Side-chain changes in a minibinder against a DUF4426 domain-containing protein

The starting design was a 65-residue helical minibinder that lay with its second helix across the strands of a DUF4426 domain-containing protein from Comamonadaceae. All structures and changes in binding described here were predicted by computation, and none was confirmed by measurement.

Target: MRPLPRLIAALALAACAASSQAQVHKTRQGDHLLRSSTVASNRIDPATAAQHGIEPAASRAVLNVLVLRRGGAADTPVAAAVTASMQNLAGVRRDISLREVNENGRVSYVGSYDFLPREVIDFEITALPDGAPPGSMLKLSYRERMWRY

Starting design: NSSEELEERKRRMKKAAFKLFMSEKERLAAAYAADEDADEDEYLRQIDEAYLQYVFRLAAIERSN

Predicted structure:
């Protein structure tokens, strides 16, 4: 069955979310996909965020990095050596400390970072899937303009 | 045996949190599938956010008394 003919209320909600800046970036190399997404730190329960070393703030974001292996019917999350860094226009570079999260077969890499309002930041994320040769490293580079949440 | 009762309560809460995550995932997937003009990047952002909310809820449950 093809779901194509229906418009749904989620489109209106997606339009509202789009006005708040969608921040998903992805790249593919060989059999792998690298995806980066961002969540505002103040959309997370404060006590829970603090437990993970994240203090919610209007100028703090949570980075989620996912590495997937291409499959026939679906892509499967896989473990990888993941790094993330950010650099502003003044050339100040900072690493984003990531930790591995593995729940119900979904492996991802999560960390937080601070930004200044209206700051332009270049992100560089690398991932080497576990057991893959160095030539299989994925690199994702992108630029974002930051707004307070 | 109040320690055992606490751990069983946490297990039930974690199971409920997982069901909430799966329900949200299914809702998002159905909405995306029903709209040929839907933005895939926004859909993926919503899925990733739902997962993070779930992960953080699990941590809160584990810390609770």
């Amino acid at each position: 069955m093809r779901p194509l003919p229906r418009l749904i209320a989620a489109l209106a909600l997606a339009a509202c979310a789009a006005s708040s800046q969608a921040q998903v970036h992805k790249t593919r190399q060989g059999d792998h996909l690298l995806r980066s997404s961002t969540v505002a730190s103040n959309r997370i329960d404060p006590a829970t965020a603090a437990q993970h070393g994240i203090e919610p703030a209007a100028s703090r974001a949570v980075l989620n990095v996912l590495v997937l292996r291409r499959g026939g019917a679906a892509d499967t999350p896989v473990a990888a050596a993941v790094t993330a860094s950010m650099q502003n226009l003044a050339g100040v570079r900072r690493d984003i400390s990531l930790r591995e999260v593995n729940e119900n077969g979904r492996v991802s890499y999560v960390g937080s970072y601070d930004f200044l309002p209206r700051e332009v930041i270049d992100f560089e994320i690398t991932a080497l899937p576990d057991g893959a040769p160095p030539g299989s490293m994925l690199k994702l580079s992108y630029r974002e303009r930051m707004w307070r949440y | 045996n109040s320690s055992e009762e606490l751990e069983e309560r946490k297990r039930r809460m974690k199971k409920a949190a997982f069901k909430l995550f799966m329900s949200e995932k299914e809702r998002l997937a159905a909405a995306y599938a029903a709209d040929e003009d839907a933005d895939e990047d926004e859909y993926l952002r919503q899925i990733d956010e739902a997962y993070l909310q779930y992960v953080f809820r699990l941590a809160a449950i584990e810390r609770s008394n």

Early in that helix, binder Asp41, Asp48 and Glu49 formed salt bridges with target Lys26, Arg35, Arg106 and Arg43. Further along, binder Leu52 and Val55 rested on the strands, while Phe56 and Arg63 met a helical stretch of the target. Each trial changed the working design, meaning the best one found up to that point.

Trial 1. In the L44V+Y54P variant, predicted recognition of the target was far poorer than in the starting design. Binder Leu44 had lain against target Lys26 and Arg35, and binder Tyr54 had hydrogen-bonded to target Asn104. The variant had no reliable placement. Valine shortens the reach and proline disrupts a helix, so either could have been responsible.

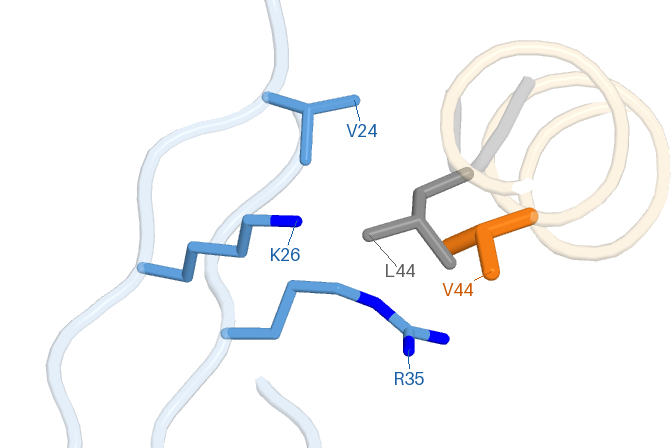
L44V beside target Val24, Lys26 and Arg35, with the old side chain gray, the new one orange and target residues blue. In every panel, a dashed line is a polar contact in that particular model; the text goes by what most predictions agree on, which may be fewer bonds.

Trial 2. Once E42Y+R63Q was in the sequence, predicted affinity was lower. Binder Glu42 had made no lasting contact, while Arg63 had rested against target Gln51. The variant could not be positioned with confidence, leaving the cause unclear.

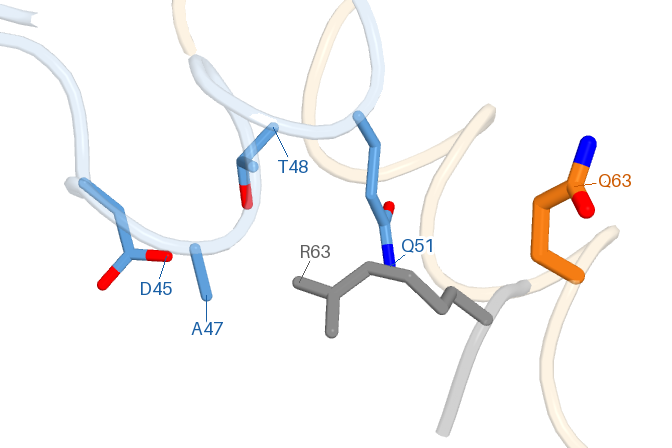
R63Q near target Asp45, Ala47, Thr48 and Gln51.

Trial 3. A31G+A59P was predicted to leave binding about unchanged. Binder position 31 stayed clear of the target. Pro59 kept the alanine's contact with target His52 and added Gln51. Proline may have been tolerable this near the end of the helix, where a distortion would disturb less of the interface.

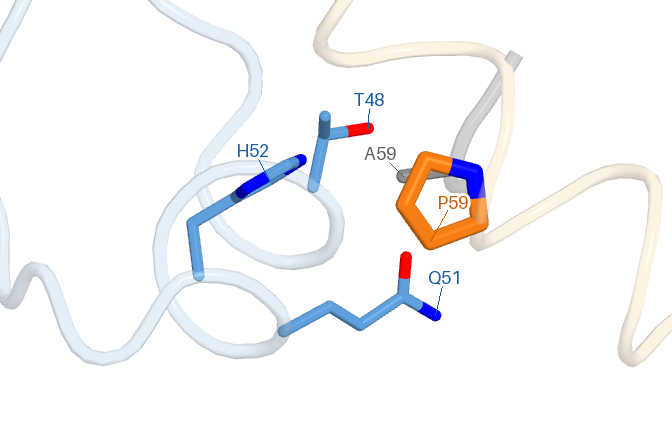
A59P with target Thr48, Gln51 and His52.

Trial 4. With F18N+V55K, modelled recognition roughly equalled that of the working design. Binder Asn18 gave up the phenylalanine's contact with target Asn104. Lys55 still touched target Val101 and also reached Arg106 and Ser108, hydrogen-bonding to both. However, binder Asp48 lost target Ser37, and binder Tyr51 lost its bond to the target's Arg106 backbone. Gains and losses may have cancelled.

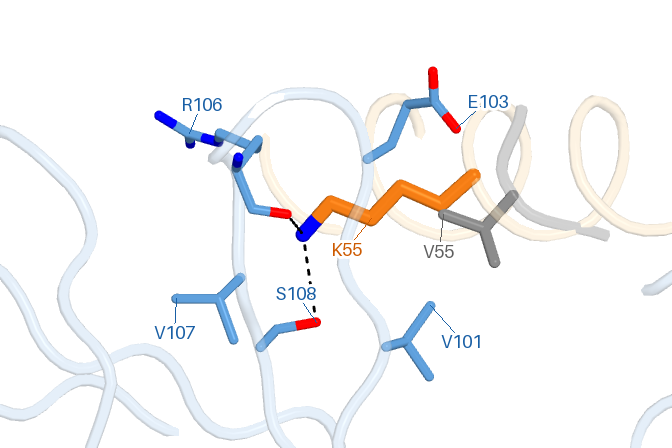
V55K among target Val101, Glu103, Arg106, Val107 and Ser108.

Trial 5. With D35E+D41F in place, affinity was expected to be lower. Binder loop position 35 made no steady contact either way. Phe41 lay against target Val24 and Lys26 but could not form the aspartate's salt bridge to that lysine. Polar links from binder Asp48, Tyr51 and Tyr54 to target Arg106 and Asn104 also disappeared, so the cost may have extended along the helix.

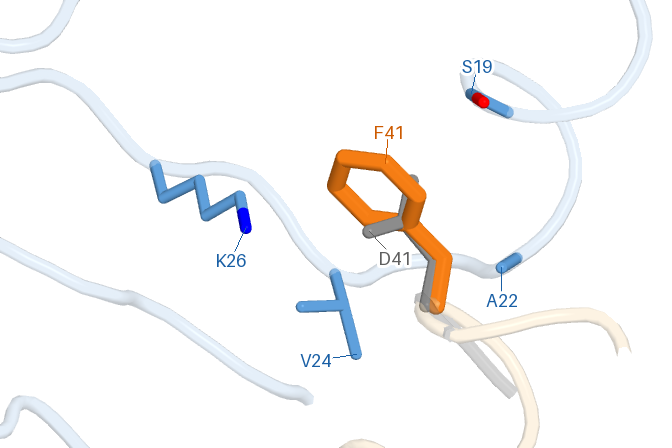
D41F beside target Ser19, Ala22, Val24 and Lys26.

Trial 6. The prediction was that F56R+R63A greatly weakened binding. Binder Phe56 had nestled among target Ile44, Thr48, His52 and Ile54, and binder Arg63 had touched target Gln51. No dependable binding position emerged. Putting a charge into the ring's partly nonpolar site was a plausible cause, though the alanine may have contributed.

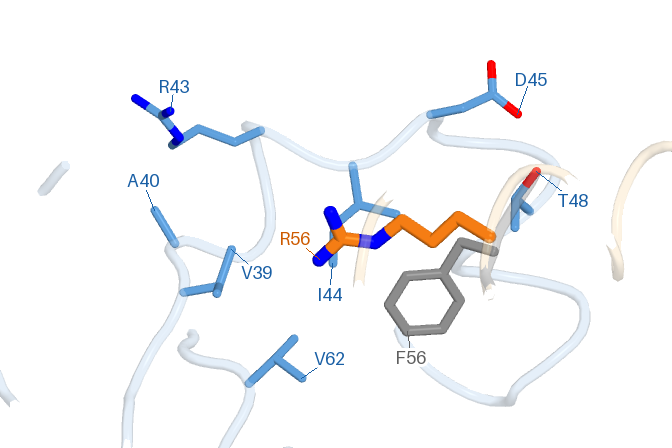
F56R, overlaid on the earlier design's pose, near target Arg43, Ile44 and Thr48.

Trial 7. In the F18G+V55L variant, predicted recognition was greatly improved. Binder Gly18 lost the contact with target Asn104. Where Val55 had touched only target Val101, Leu55 also covered Arg106, Val107 and Ser108, probably because leucine reaches farther from the helix. The binder shifted: its Asp41 met target Val24, and its Asp48 exchanged target Ser37 and Arg106 for Leu66 and a backbone hydrogen bond with Asn64. The new contacts pointed to Leu55, although its effect was not separated from that of Gly18. Both changes entered the working design.

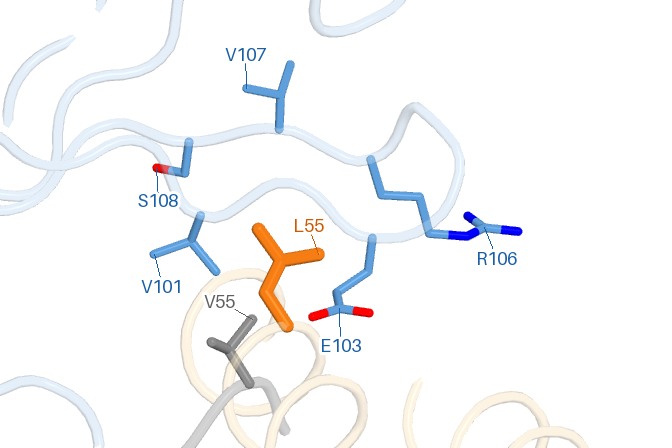
V55L among target Val101, Glu103, Arg106, Val107 and Ser108.

Trial 8. Once L44M+L52Y was introduced, computed affinity was much lower. Binder Leu44 had touched target Lys26 and Arg35, and binder Leu52 had sat on target Asn64 and Val110. The variant's placement was uncertain. A bulky tyrosine may not have fitted against the strands, but the methionine could not be excluded as a cause.

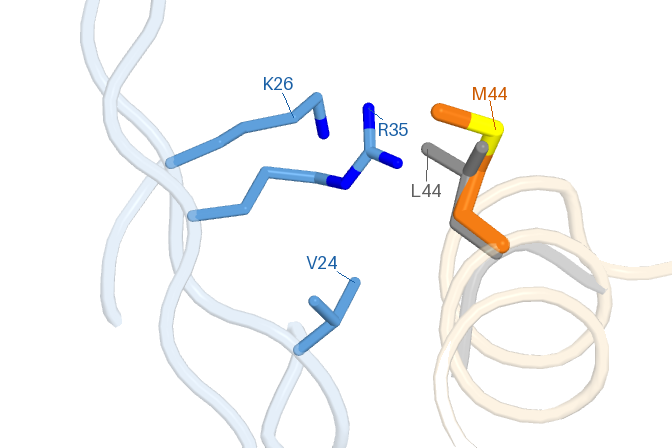
L44M, overlaid on the earlier design's pose, beside target Val24, Lys26 and Arg35.

Trial 9. L44A+A59E was predicted to weaken binding sharply. Binder Ala44 only grazed target Val24, giving up the leucine's contacts with Lys26 and Arg35. Binder Glu59, replacing an alanine that had hardly touched the target, gained a hydrogen bond to target His52 and a salt bridge to Arg99, while binder Arg63 left target Gln51. The new polar bonds apparently did not make up for the lost packing.

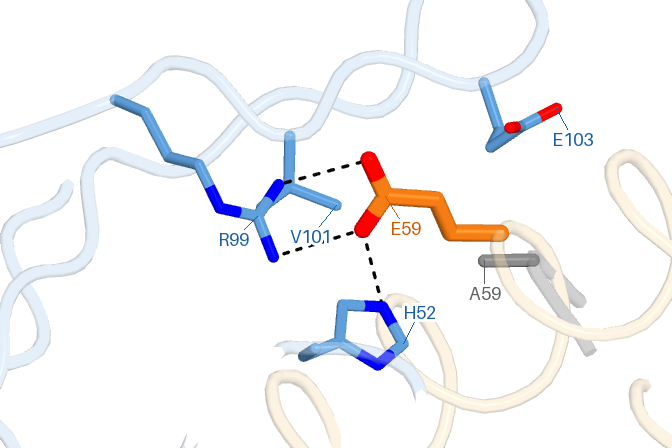
A59E with target His52, Arg99, Val101 and Glu103.

Trial 10. In the A60L+R63E variant, modelled recognition was about equal to that of the working design. Binder Leu60 reached target Ala47 and Thr48, where alanine had only brushed Gln51. Binder Glu63 kept little of the arginine's contact with target Gln51, but the backbone of binder Ala59 hydrogen-bonded to that residue. Arg63 thus seemed replaceable, at least alongside Leu60.

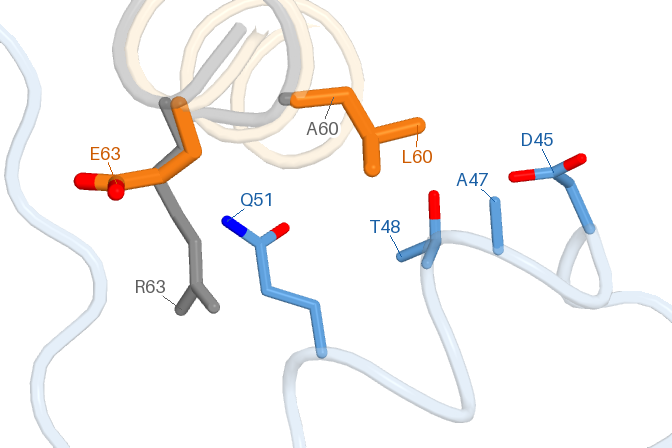
A60L+R63E near target Asp45, Ala47, Thr48 and Gln51.

Trial 11. With F56S+L58K in the sequence, predicted affinity was far lower. Binder Phe56 had lain against target Ile44, Thr48 and His52, and binder Leu58 against target Glu103. No trustworthy pose resulted. Serine could not fill the ring's space, and any attraction between the lysine and Glu103 was apparently insufficient.

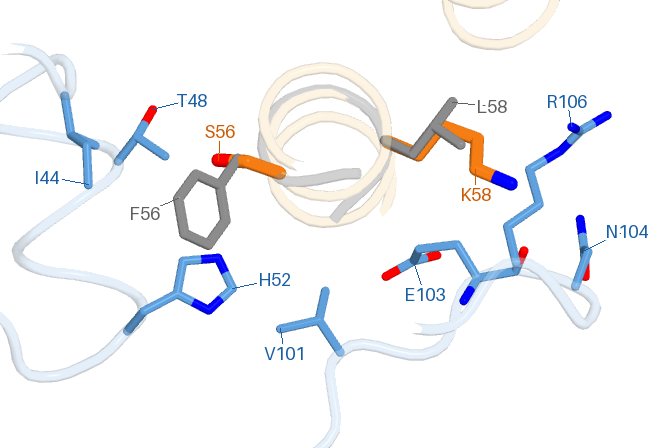
F56S+L58K, overlaid on the earlier design's pose, near target Ile44, Thr48, His52 and Glu103.

Trial 12. A38G+R57K was predicted to strengthen binding. Neither binder position, 38 in the loop or 57 in the second helix, held a steady target contact before or after, so contacts did not explain the gain. Glycine may have eased the turn between the helices, but that was conjecture. Both changes were carried into the working design.

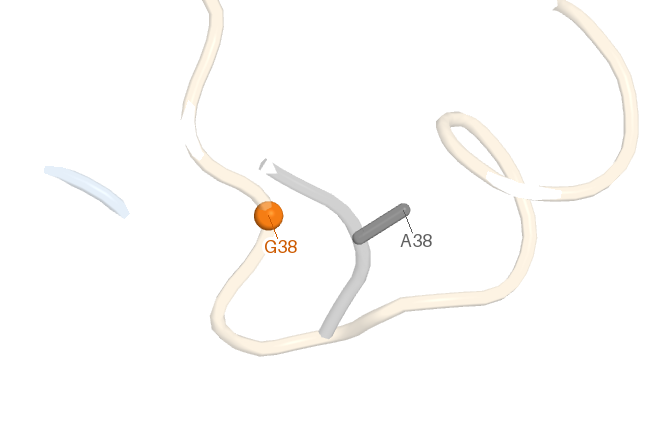
A38G, with no target residue near enough to be drawn.

Trial 13. For D41Y+L44Q, computed recognition roughly matched that of the working design. Binder Tyr41 gave up the salt bridge to target Lys26 and lay along Gln23, Val24 and His25. Binder Gln44 kept only target Arg35, and binder Arg45 gained a hydrogen bond to the backbone of target Thr38. Neither Asp41 nor Leu44 was therefore indispensable, perhaps because the new contacts compensated.

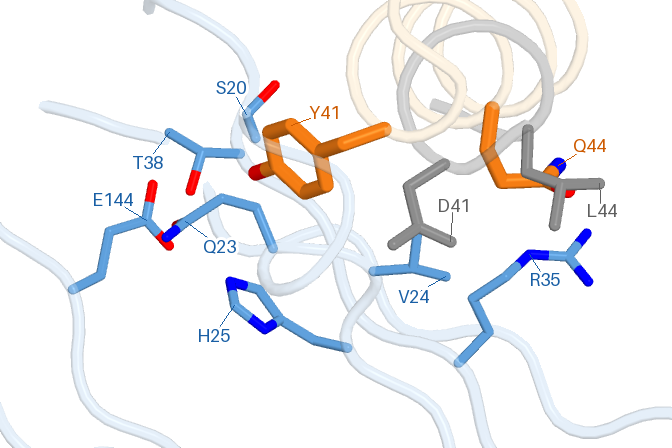
D41Y+L44Q near target Gln23, Val24, His25, Arg35 and Thr38.

Trial 14. Once D41E+E42Y was in the sequence, expected affinity was essentially unchanged. Binder Glu41 preserved both the contact with target Val24 and the salt bridge to Lys26, suggesting room for either acid. Binder position 42 stayed off the target. This cast some suspicion on R63Q in trial 2, though the surrounding design had since changed.

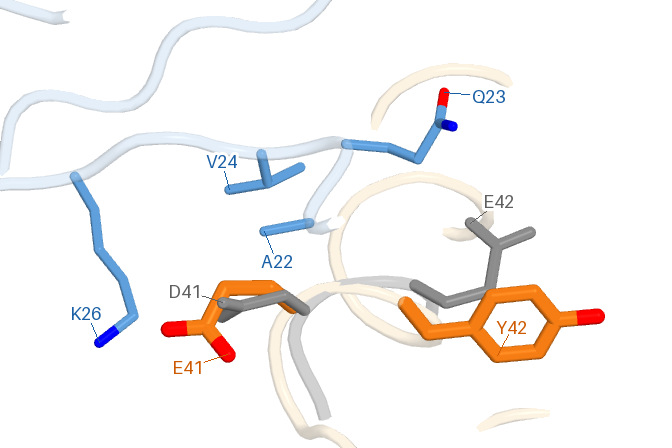
D41E+E42Y near target Ala22, Gln23, Val24 and Lys26.

Trial 15. The prediction was that Y43D+L55V weakened binding severely. Binder Tyr43 had made no steady target contact, whereas Leu55 had spanned target Val101, Arg106, Val107 and Ser108. The variant found no convincing position. This fitted a preference for leucine's reach, although losing Tyr43 might also have unsettled the binder's own fold.

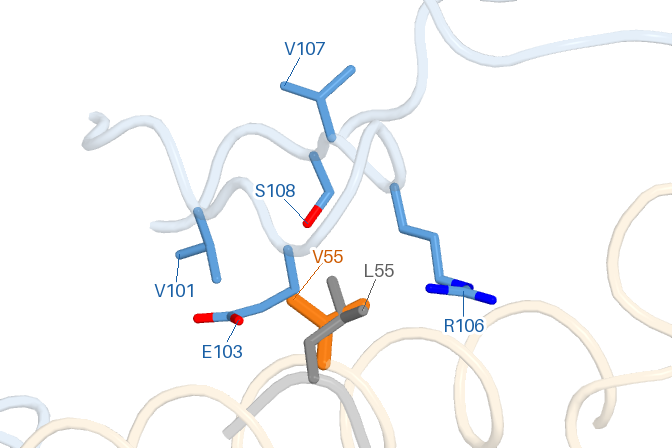
L55V among target Val101, Glu103, Arg106, Val107 and Ser108.

Trial 16. In the D39N+D48M variant, predicted recognition was much poorer. Binder Asn39 lost the aspartate's hydrogen bond to target Ser20 and only skimmed Ser19. Binder Met48 kept the backbone bond with target Asn64 and touched more of the strands, but could not form the salt bridge to Arg35. Extra packing seemed a poor substitute for the lost polar pairings.

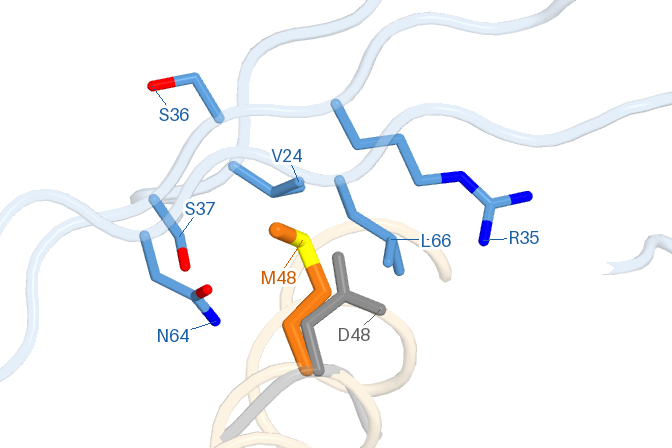
D48M with target Arg35, Ser36, Ser37, Asn64 and Leu66.

Trial 17. With L55I+L58Y introduced, modelled affinity was far lower. Binder Ile55 touched only target Val101, as valine had, while binder Tyr58 stayed on target Glu103. Binder Tyr51 and Tyr54 lost target Pro77 and Arg106, respectively, although binder Leu52 and Phe56 gained contacts. Isoleucine, like valine, branches next to the backbone, so shape probably mattered more than size, with Tyr58's share unresolved.

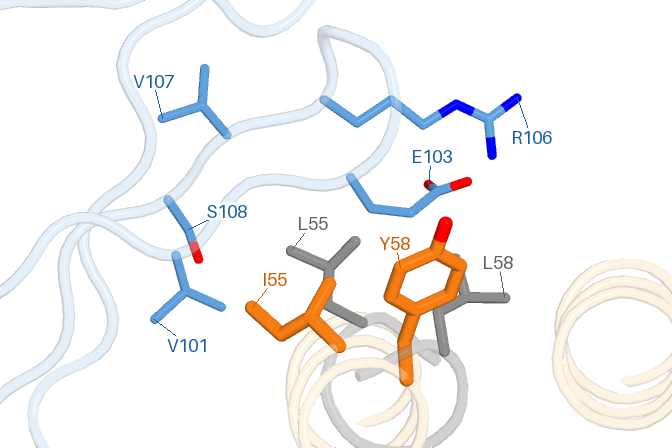
L55I+L58Y near target Val101, Glu103, Arg106, Val107 and Ser108.

Trial 18. E42D+D48G was predicted to weaken binding greatly. Binder Glu42 had no regular target partner, while Asp48 had engaged target Arg35, Asn64 and Leu66. The variant could not be placed reliably. Glycine removed the charge and tends to destabilize helices, making it the likelier cause.

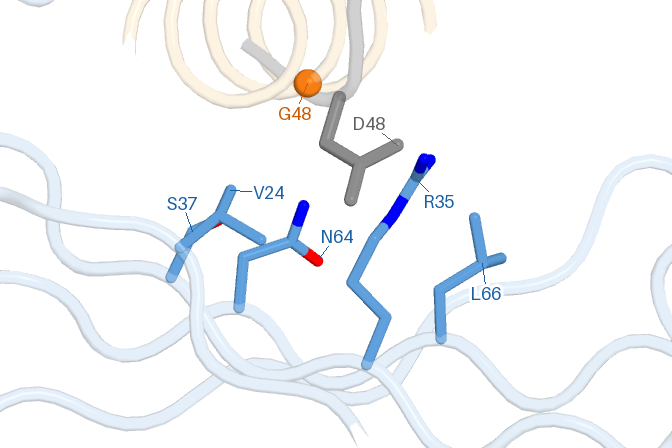
D48G near target Val24, Arg35, Ser37, Asn64 and Leu66.

Trial 19. In the R45Y+L58V variant, computed recognition was far poorer than in the working design. Binder Tyr45 added target Val24 and Val39 to the arginine's contact with Gln23, while binder Val58 scarcely reached target Glu103. The binder shifted: its Asp48 left target Asn64 and Leu66 for Ser37, its Asp41 left target Val24, and its Lys25 came near the like-charged target Arg106. This partial reversal of the trial 7 shift may explain the loss.

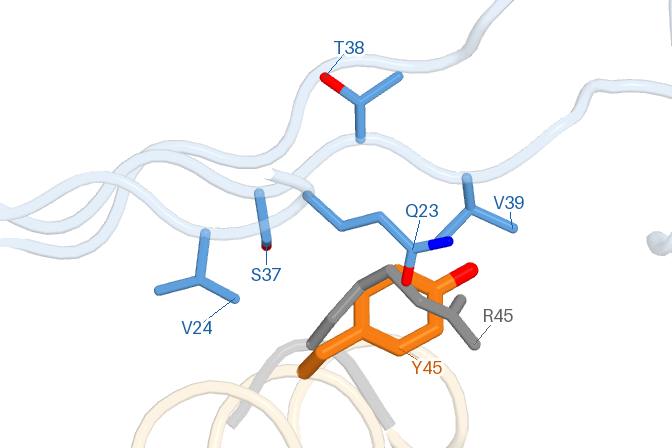
R45Y with target Gln23, Val24, Ser37, Thr38 and Val39.

The best design overall came from trial 12 and carried F18G+A38G+V55L+R57K. It was predicted to bind far better than the starting design, with a confidently modelled interface.

Final design: NSSEELEERKRRMKKAAGKLFMSEKERLAAAYAADEDGDEDEYLRQIDEAYLQYLFKLAAIERSN

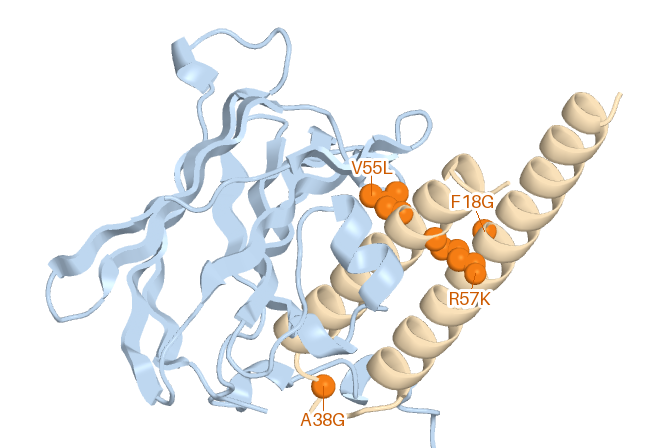
The final complex, with the target pale blue, the binder pale orange and side chains that differ from the start shown as orange spheres.

For this target, the predictions favored a helix with acidic groups early along it and well-fitted nonpolar side chains further on. The clearest preferences were leucine at binder position 55, spanning target Val101 and Arg106 through Ser108; a large nonpolar ring at 56, against target Ile44, Thr48 and His52; and aspartate at 48, paired with target Arg35. The favored design also kept binder Leu52 on target Asn64 and Val110, Leu58 on target Glu103, and Tyr51 on target Leu66, Pro77 and Arg106. Binder Asp39, Glu49 and Gln53 made polar links to target Ser20 and Arg43.

Binder position 41 accepted either acid, or tyrosine alongside Gln44. Otherwise, position 44 did best as leucine, facing target Lys26 and Arg35. Positions 60 and 63 had some latitude. The predictions argued against valine or isoleucine at binder position 55, arginine or serine at 56, losing the charge at 48, and adding contacts at the expense of the established pose. Because changes always came in pairs, each of these preferences remained an inference.